User: What surface does this nanobody cover on its target, a KNR4-like cell wall assembly/cell proliferation coordinating protein from Eubacteriales?

Target sequence: MDYKKNKYFKDLDFGNHLSITIEDLKKVEDAVGISFPQQYKEFMLFSNGAVGEVGDSYLTIWELEDVEEFYEDCCKDNLDNIVLFASDGAKMGYGFDKNKNEYIVSVPLDSLEIDYVGFCANTFHEFIEYLYNFNWDEE

Starting nanobody: QVQLVESGGGLVQVGGSLRLSCVVSGSSFYLAKVGWYRQAPGKRREMVADILGDNRITYAGSVKGRFTISRDNAKKTSYLQMNNVKPEDTGVYYCRLEKPREYWGQGTQVTVSS

The predicted pose of the binder on its target:
Amino acid sequence: MDYKKNKYFKDLDFGNHLSITIEDLKKVEDAVGISFPQQYKEFMLFSNGAVGEVGDSYLTIWELEDVEEFYEDCCKDNLDNIVLFASDGAKMGYGFDKNKNEYIVSVPLDSLEIDYVGFCANTFHEFIEYLYNFNWDEE
Amino acid sequence: QVQLVESGGGLVQVGGSLRLSCVVSGSSFYLAKVGWYRQAPGKRREMVADILGDNRITYAGSVKGRFTISRDNAKKTSYLQMNNVKPEDTGVYYCRLEKPREYWGQGTQVTVSS
């Protein structure tokens, strides 16, 4: 996919930073105990993280190092089935659920509790589209 | 280990200018949110300015139009340009990095005198 021309990805800032390899991804998969979705791995090989607008939503896709560090520091003891990889730049985190293959869920970063986990999308690309179409003005 | 080091504080006269710097080491910087906070004597620490990885900026109302936040990703440094300073700007200024965990510097003192 050409992310710089894709309607859902093109407004993200990919930056100029050190690339990661497939070996880097495998090391983190082993460390956090997940098989990352292929669509996410493809994106991360193109760009190790990103930040910006997806429609009216704000999204930060974390660098791979931060994915591992956050899981080890904050999640493995209390929310071990969720591997967070992104946030809305505020209080909401987004993660993969280890038990549901490619599902993306949301969780408030200030609580990290299973009772507040919400479903977002079935795949990484559907997650970006979900954010793009999200209606922040709705009651 | 992530470290944030503020510098550039000191004594400045009312209406004057001062430039604060925050150098980050031990972490990538590019996508992180960087903020400046301040704490006046006897008051809570308050946000002054935030700059996101995509350079989107938010200012506290009390400093808007007078202060400018910026970042230099190559130097892993954030700057706070303080212009037209007022006595109420006196305090310890802290750099904050969110990646995604928050990290704080030790702070740098700014004292505005007449």

Reply: The modelled site is an acidic surface with aromatic patches. It spans target loops (D13 to G15, N48, G49, W62, E63, D88 to A90), strands (A50, V51, E53, Y58, T60, I61) and helical residues (D66, E69, F70, D73). The starting binder has no reliable placement on the target. All structures and binding outcomes here are computed, not measured. Numbering is sequential along each chain, with no antibody scheme.

User: What would you expect from Y30M/K99Q/P100S in the binder?

Reply: Weaker binding is predicted. The swaps remove an aromatic ring from CDR1, and a positive charge and a rigid proline from CDR3. Neither version docks convincingly, so contacts cannot explain the drop.

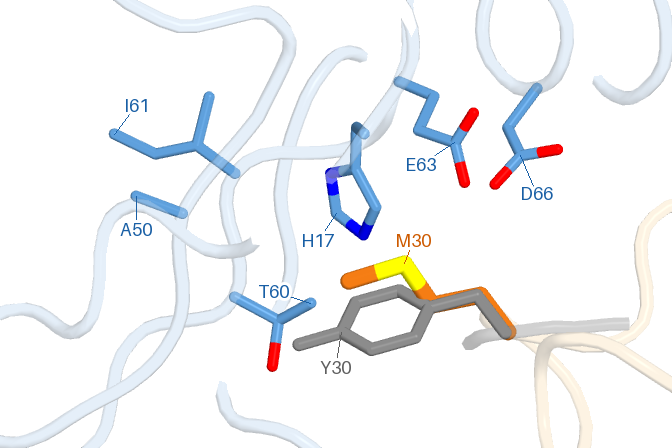
Y30M near target H17, A50 and E63, with the old binder laid onto the new pose, the old side chain gray, the new one orange and target residues blue. Dashes in these pictures mark polar contacts in a single prediction; the text goes by what most predictions agree on, which may be fewer bonds.

User: Does G53H compromise recognition of the target?

Reply: No, predicted recognition is about the same. Histidine adds a ring to CDR2, but the pose remains uncertain and the starting design stays.

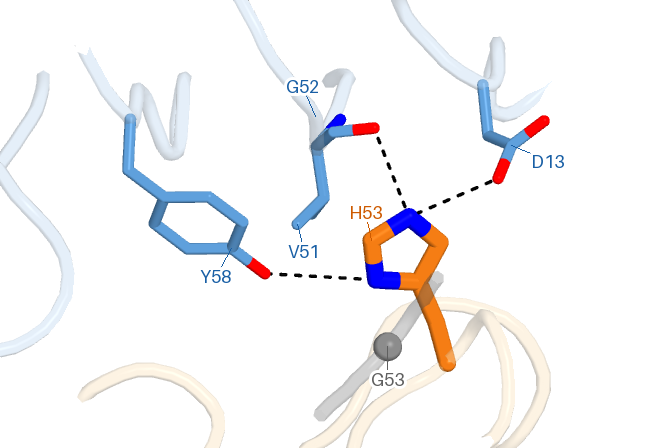
G53H near target D13, V51 and Y58.

User: Going by the predictions, is S28D worth synthesizing if my goal is tighter binding?

Reply: No, it is predicted to bind worse. Extra negative charge in CDR1 may suit this acidic target poorly, though there is no dependable pose to confirm that.

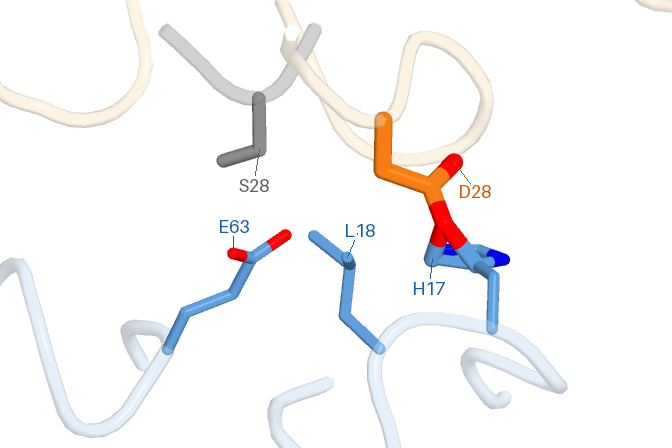
S28D near target H17, L18 and E63.

User: Is L31A/L52M/K99N predicted to bind less well than the starting design?

Reply: Yes, weaker binding is predicted. This mutant trims a CDR1 leucine, makes a CDR2 side chain more flexible and removes a CDR3 charge. Its placement is unresolved, and no single swap can be blamed.

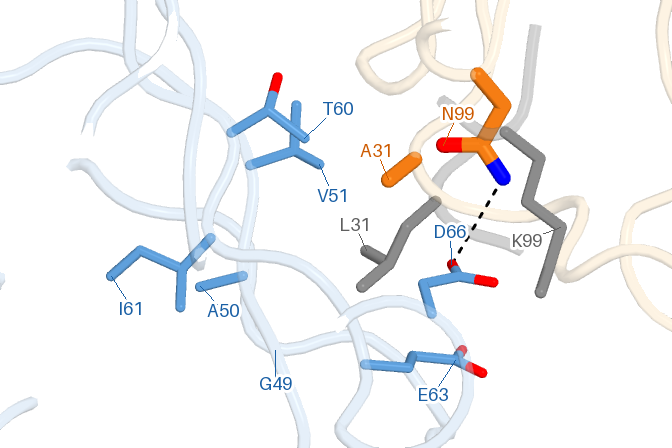
L31A/K99N near target A50, V51, E63 and D66.

User: Is G53F predicted to be affinity-enhancing, affinity-reducing or neutral?

Reply: Affinity-reducing, by prediction. Without a trustworthy pose, it is unclear why phenylalanine fares worse than histidine at this CDR2 position.

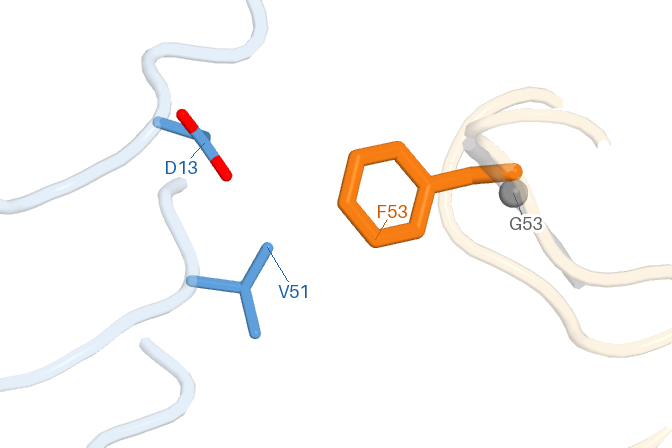
G53F near target D13 and V51, with the old binder laid onto the new pose.

User: Estimate whether D54F improves, impairs or maintains predicted binding.

Reply: It likely improves binding, by a large predicted margin. The binder now settles into a credible pose, with F54 in CDR2 just grazing target D13. So light a contact suggests that the benefit comes from removing an aspartate that repels the acidic surface. This becomes the best design so far.

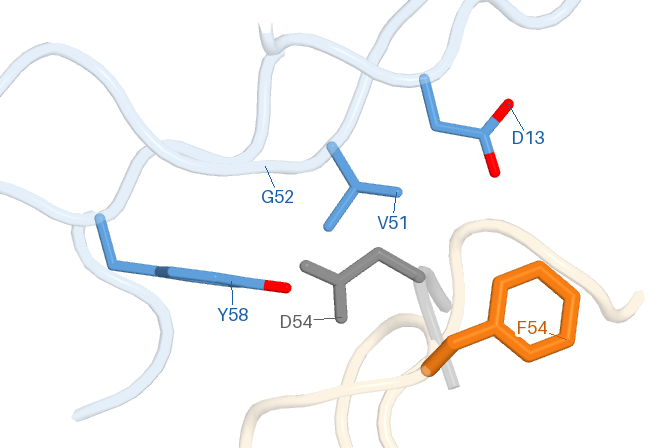
D54F near target D13, V51 and Y58.

User: What would you expect from adding Y30W?

Reply: Stronger binding is expected. In CDR1, Y30 rests against target G15 and H17, whereas W30 lies across F14, G15, G49, A50 and V51 and hydrogen bonds to E63. The broader indole ring plausibly covers more of this patch of small and nonpolar residues. The swap joins D54F in the best design so far.

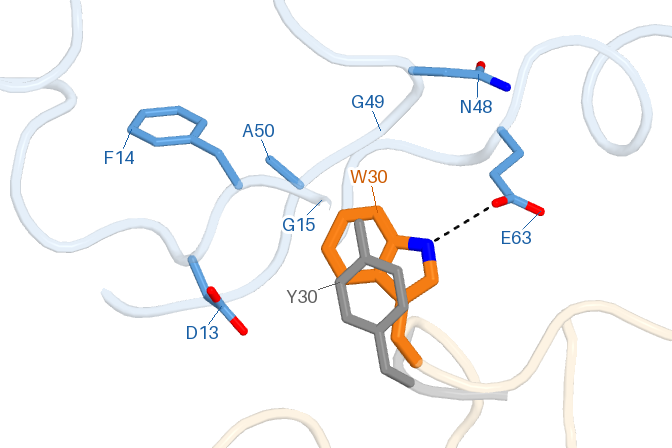
Y30W near target F14, G15, G49, A50 and E63.

User: Does S28N compromise recognition?

Reply: Yes, predicted recognition suffers. Binder S28 in CDR1 hydrogen bonds to target E63, and asparagine keeps that bond while also pressing against E63. The contacts do not explain the loss, and serine stays.

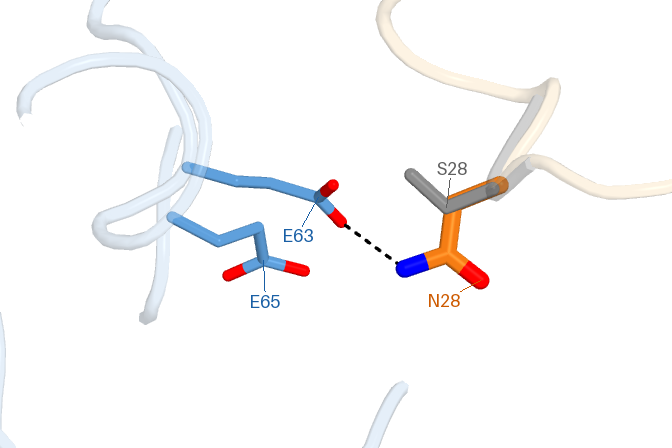
S28N near target E63 and E65.

User: Is W30R/K33I/R101F worth making for tighter predicted binding?

Reply: No, it is predicted to bind far worse, and it no longer docks reliably. It gives up the W30 packing, a hydrogen bond from K33 in CDR1 to the backbone of target G89, and a salt bridge from R101 in CDR3 to target D73. Isoleucine and phenylalanine side chains cannot make those polar links, but the three losses cannot be weighed separately.

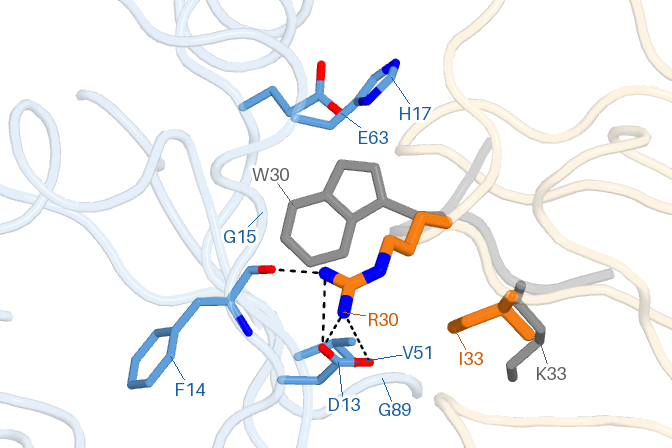
W30R/K33I near target F14, G15, V51 and G89.

User: Is A32G/F54R/R56M expected to bind less well than the best design so far?

Reply: No, much better binding is predicted. In CDR2, F54 only brushes target Y58 at this stage, while R54 packs against D13, forms a salt bridge with it and hydrogen bonds to Y58 through its backbone. M56 keeps the Y58 packing of R56 and also reaches target G89. Position 32 in CDR1 makes no lasting contact as either residue.

Binder N55 gains hydrogen bonds to target E53 and Y58, although W30 loses its bond to E63 and K99 its packing on D66. Pairing a positive charge with D13 is an appealing explanation, but no swap is isolated. All three carry forward into the best design so far.

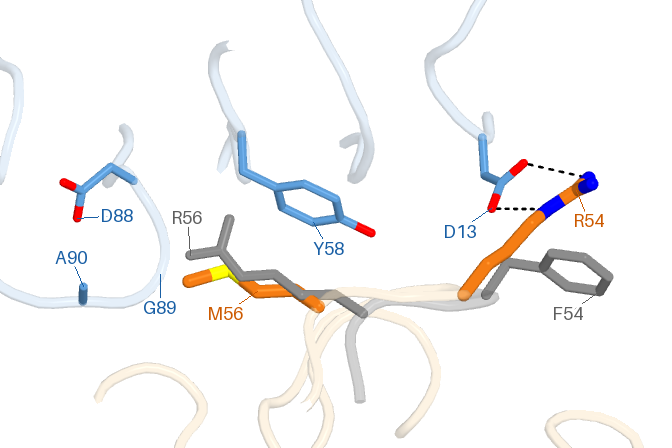
F54R/R56M near target D13, Y58 and G89.

User: How would you classify W30R/R54K/N55S?

Reply: As affinity-reducing, by prediction. R30 forms a salt bridge with target D13 and a hydrogen bond to the F14 backbone, but loses tryptophan's broad packing. K54 only skims D13 and Y58, and S55 bonds to E53 but no longer to Y58. The new charge pair seems not to repay the combined losses.

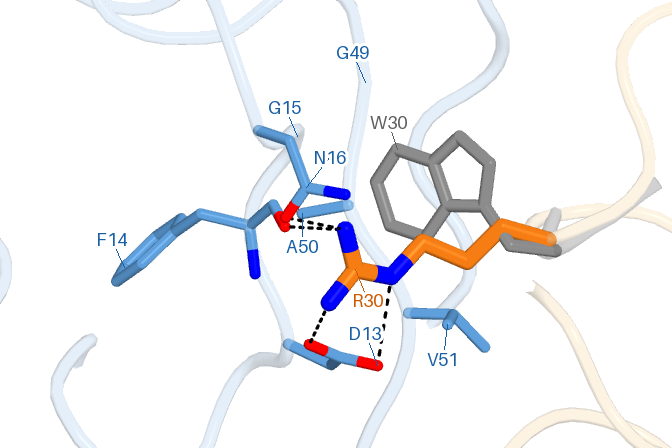
W30R near target D13, F14, G15 and V51.

User: Does L52F/N55T/P100R improve, impair or maintain predicted binding?

Reply: It likely impairs binding severely, and the predicted pose becomes unreliable. In the best design so far, L52 nestles against target V51, Y58, T60 and G89, N55 bonds to E53 and Y58, and P100 sits against W62, D66 and F70. Bulkier residues at 52 and 100 may not fit, though any of the swaps could be responsible.

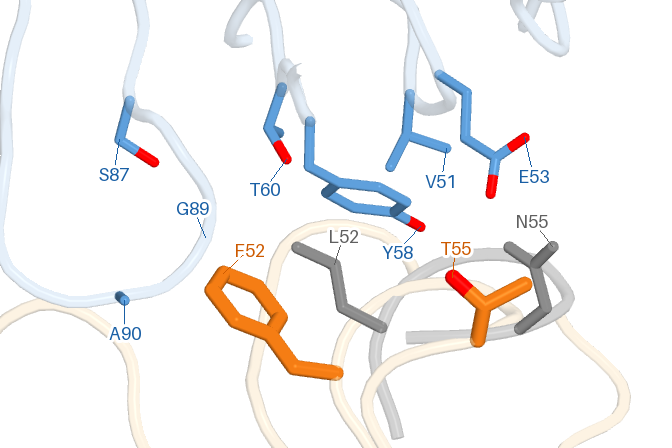
L52F/N55T near target V51, E53, Y58 and T60.

User: What would you expect from P100N?

Reply: Much weaker binding is expected. Asparagine in CDR3 still touches target D66 and F70 but loses W62. Over in CDR2, R54 loses its packing on D13 and its backbone bond to Y58, and N55 its bond to E53. Proline's rigid, nonpolar ring may both suit the aromatic patch and steady the whole binder's position.

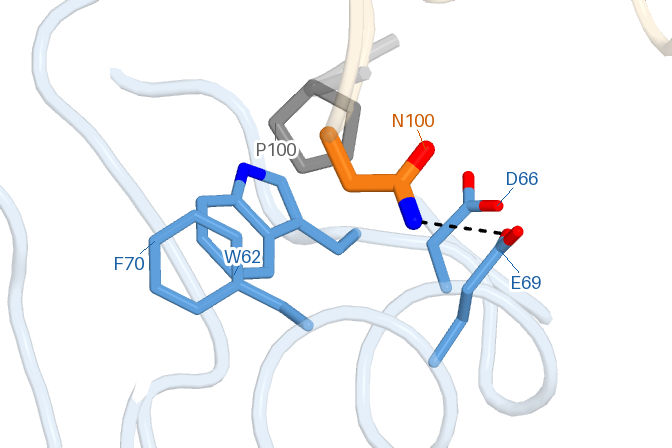
P100N near target W62, D66 and F70.

User: Does W30S/R54K/M56R compromise recognition?

Reply: Yes, heavily, according to the prediction. S30 is left with a faint contact to target V51, R56 keeps Y58 but loses G89, and N55 loses both hydrogen bonds. K54 retains the D13 salt bridge, though not the backbone bond to Y58. That charge pair appears insufficient when the surrounding contacts thin out.

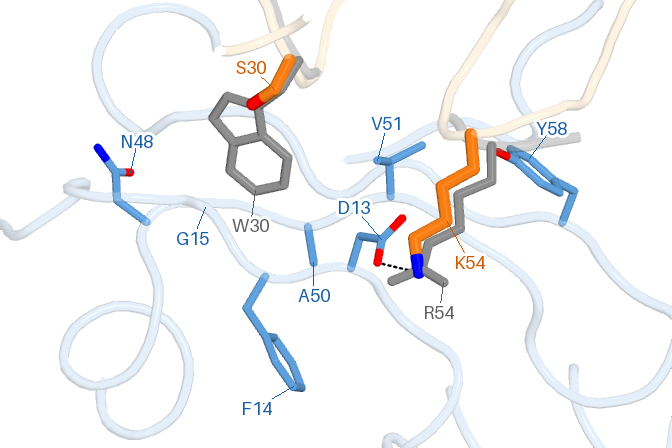
W30S/R54K near target D13, F14, V51 and Y58.

User: Do the predictions make P100L worth synthesizing for tighter binding?

Reply: No, it is predicted to bind worse. Leucine keeps target W62, D66 and F70 and adds E69, while binder L31 gains T60 and W30 loses D13. These contacts do not readily account for the drop. Leucine costs less than asparagine, which suggests that nonpolar character helps here and that proline's shape or rigidity adds something more.

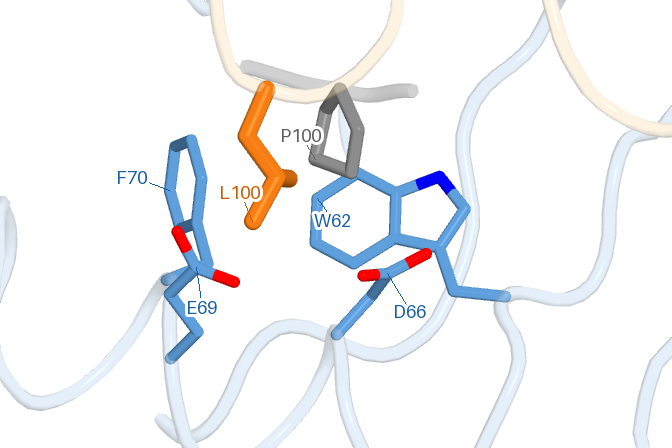
P100L near target W62, D66, E69 and F70.

User: Is L52Q predicted to bind less well than the best design so far?

Reply: Yes, much weaker binding is predicted. Glutamine in CDR2 keeps the packing and backbone bond with target Y58 and hydrogen bonds to T60, but loses V51 and G89. Binder R54 and N55 also lose their bonds to Y58, and N55 its bond to E53. Leucine's nonpolar fit probably seats the loop so that its neighbors can make those bonds.

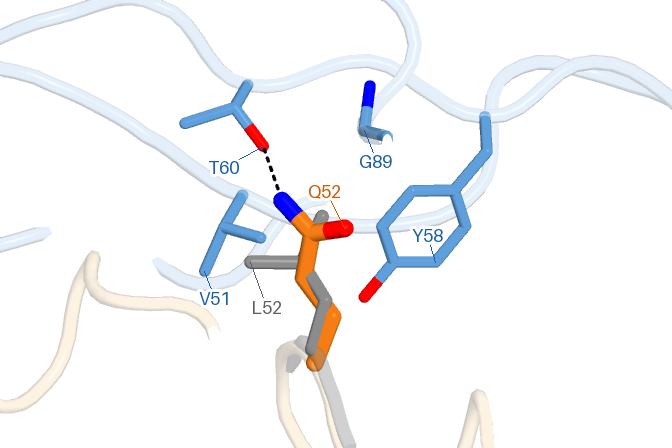
L52Q near target V51, Y58, T60 and G89.

User: Which design is best overall?

Reply: The one carrying Y30W/A32G/D54R/R56M. It has a confidently modelled interface and is predicted to bind far better than the start.

Its sequence is: QVQLVESGGGLVQVGGSLRLSCVVSGSSFWLGKVGWYRQAPGKRREMVADILGRNMITYAGSVKGRFTISRDNAKKTSYLQMNNVKPEDTGVYYCRLEKPREYWGQGTQVTVSS

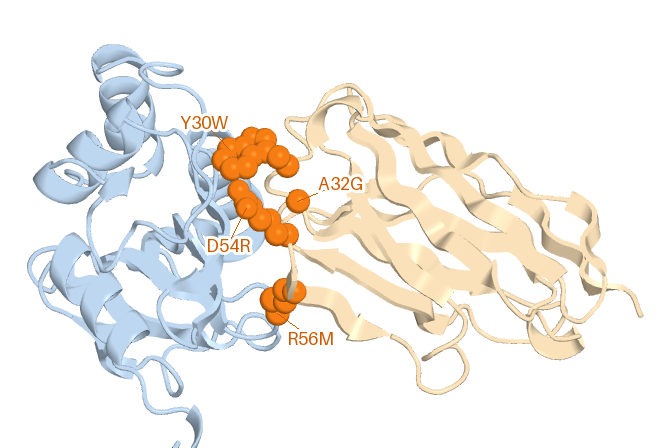
The whole final complex, with the target pale blue, the binder pale orange and the side chains that differ from the start as orange spheres.

User: What does this target want from a binder?

Reply: The predictions favor well-fitted nonpolar contacts flanked by positive charges. In CDR1, they favor a broad aromatic W30 over target F14, G15, A50 and V51, and a small S28 bonding to E63. L31 packs alongside W30, and K33 bonds to the target's G89 backbone.

In CDR2, they favor nonpolar L52 against target V51, Y58, T60 and G89. The best combination adds R54 pairing with D13, N55 bonding to E53 and Y58, and M56 against Y58 and G89, though their separate contributions are unresolved.

In CDR3, they favor compact P100 against target W62, D66 and F70. Beside it, K99 forms salt bridges with E63 and D66, and R101 with E69 and D73, although neither is swapped alone.

The predictions argue against aspartate at binder positions 28 and 54, asparagine at 28, phenylalanine at 53, and replacing W30, L52 or P100 with polar residues. Even on this acidic surface, a new hydrogen bond or salt bridge does not appear to make up for lost packing.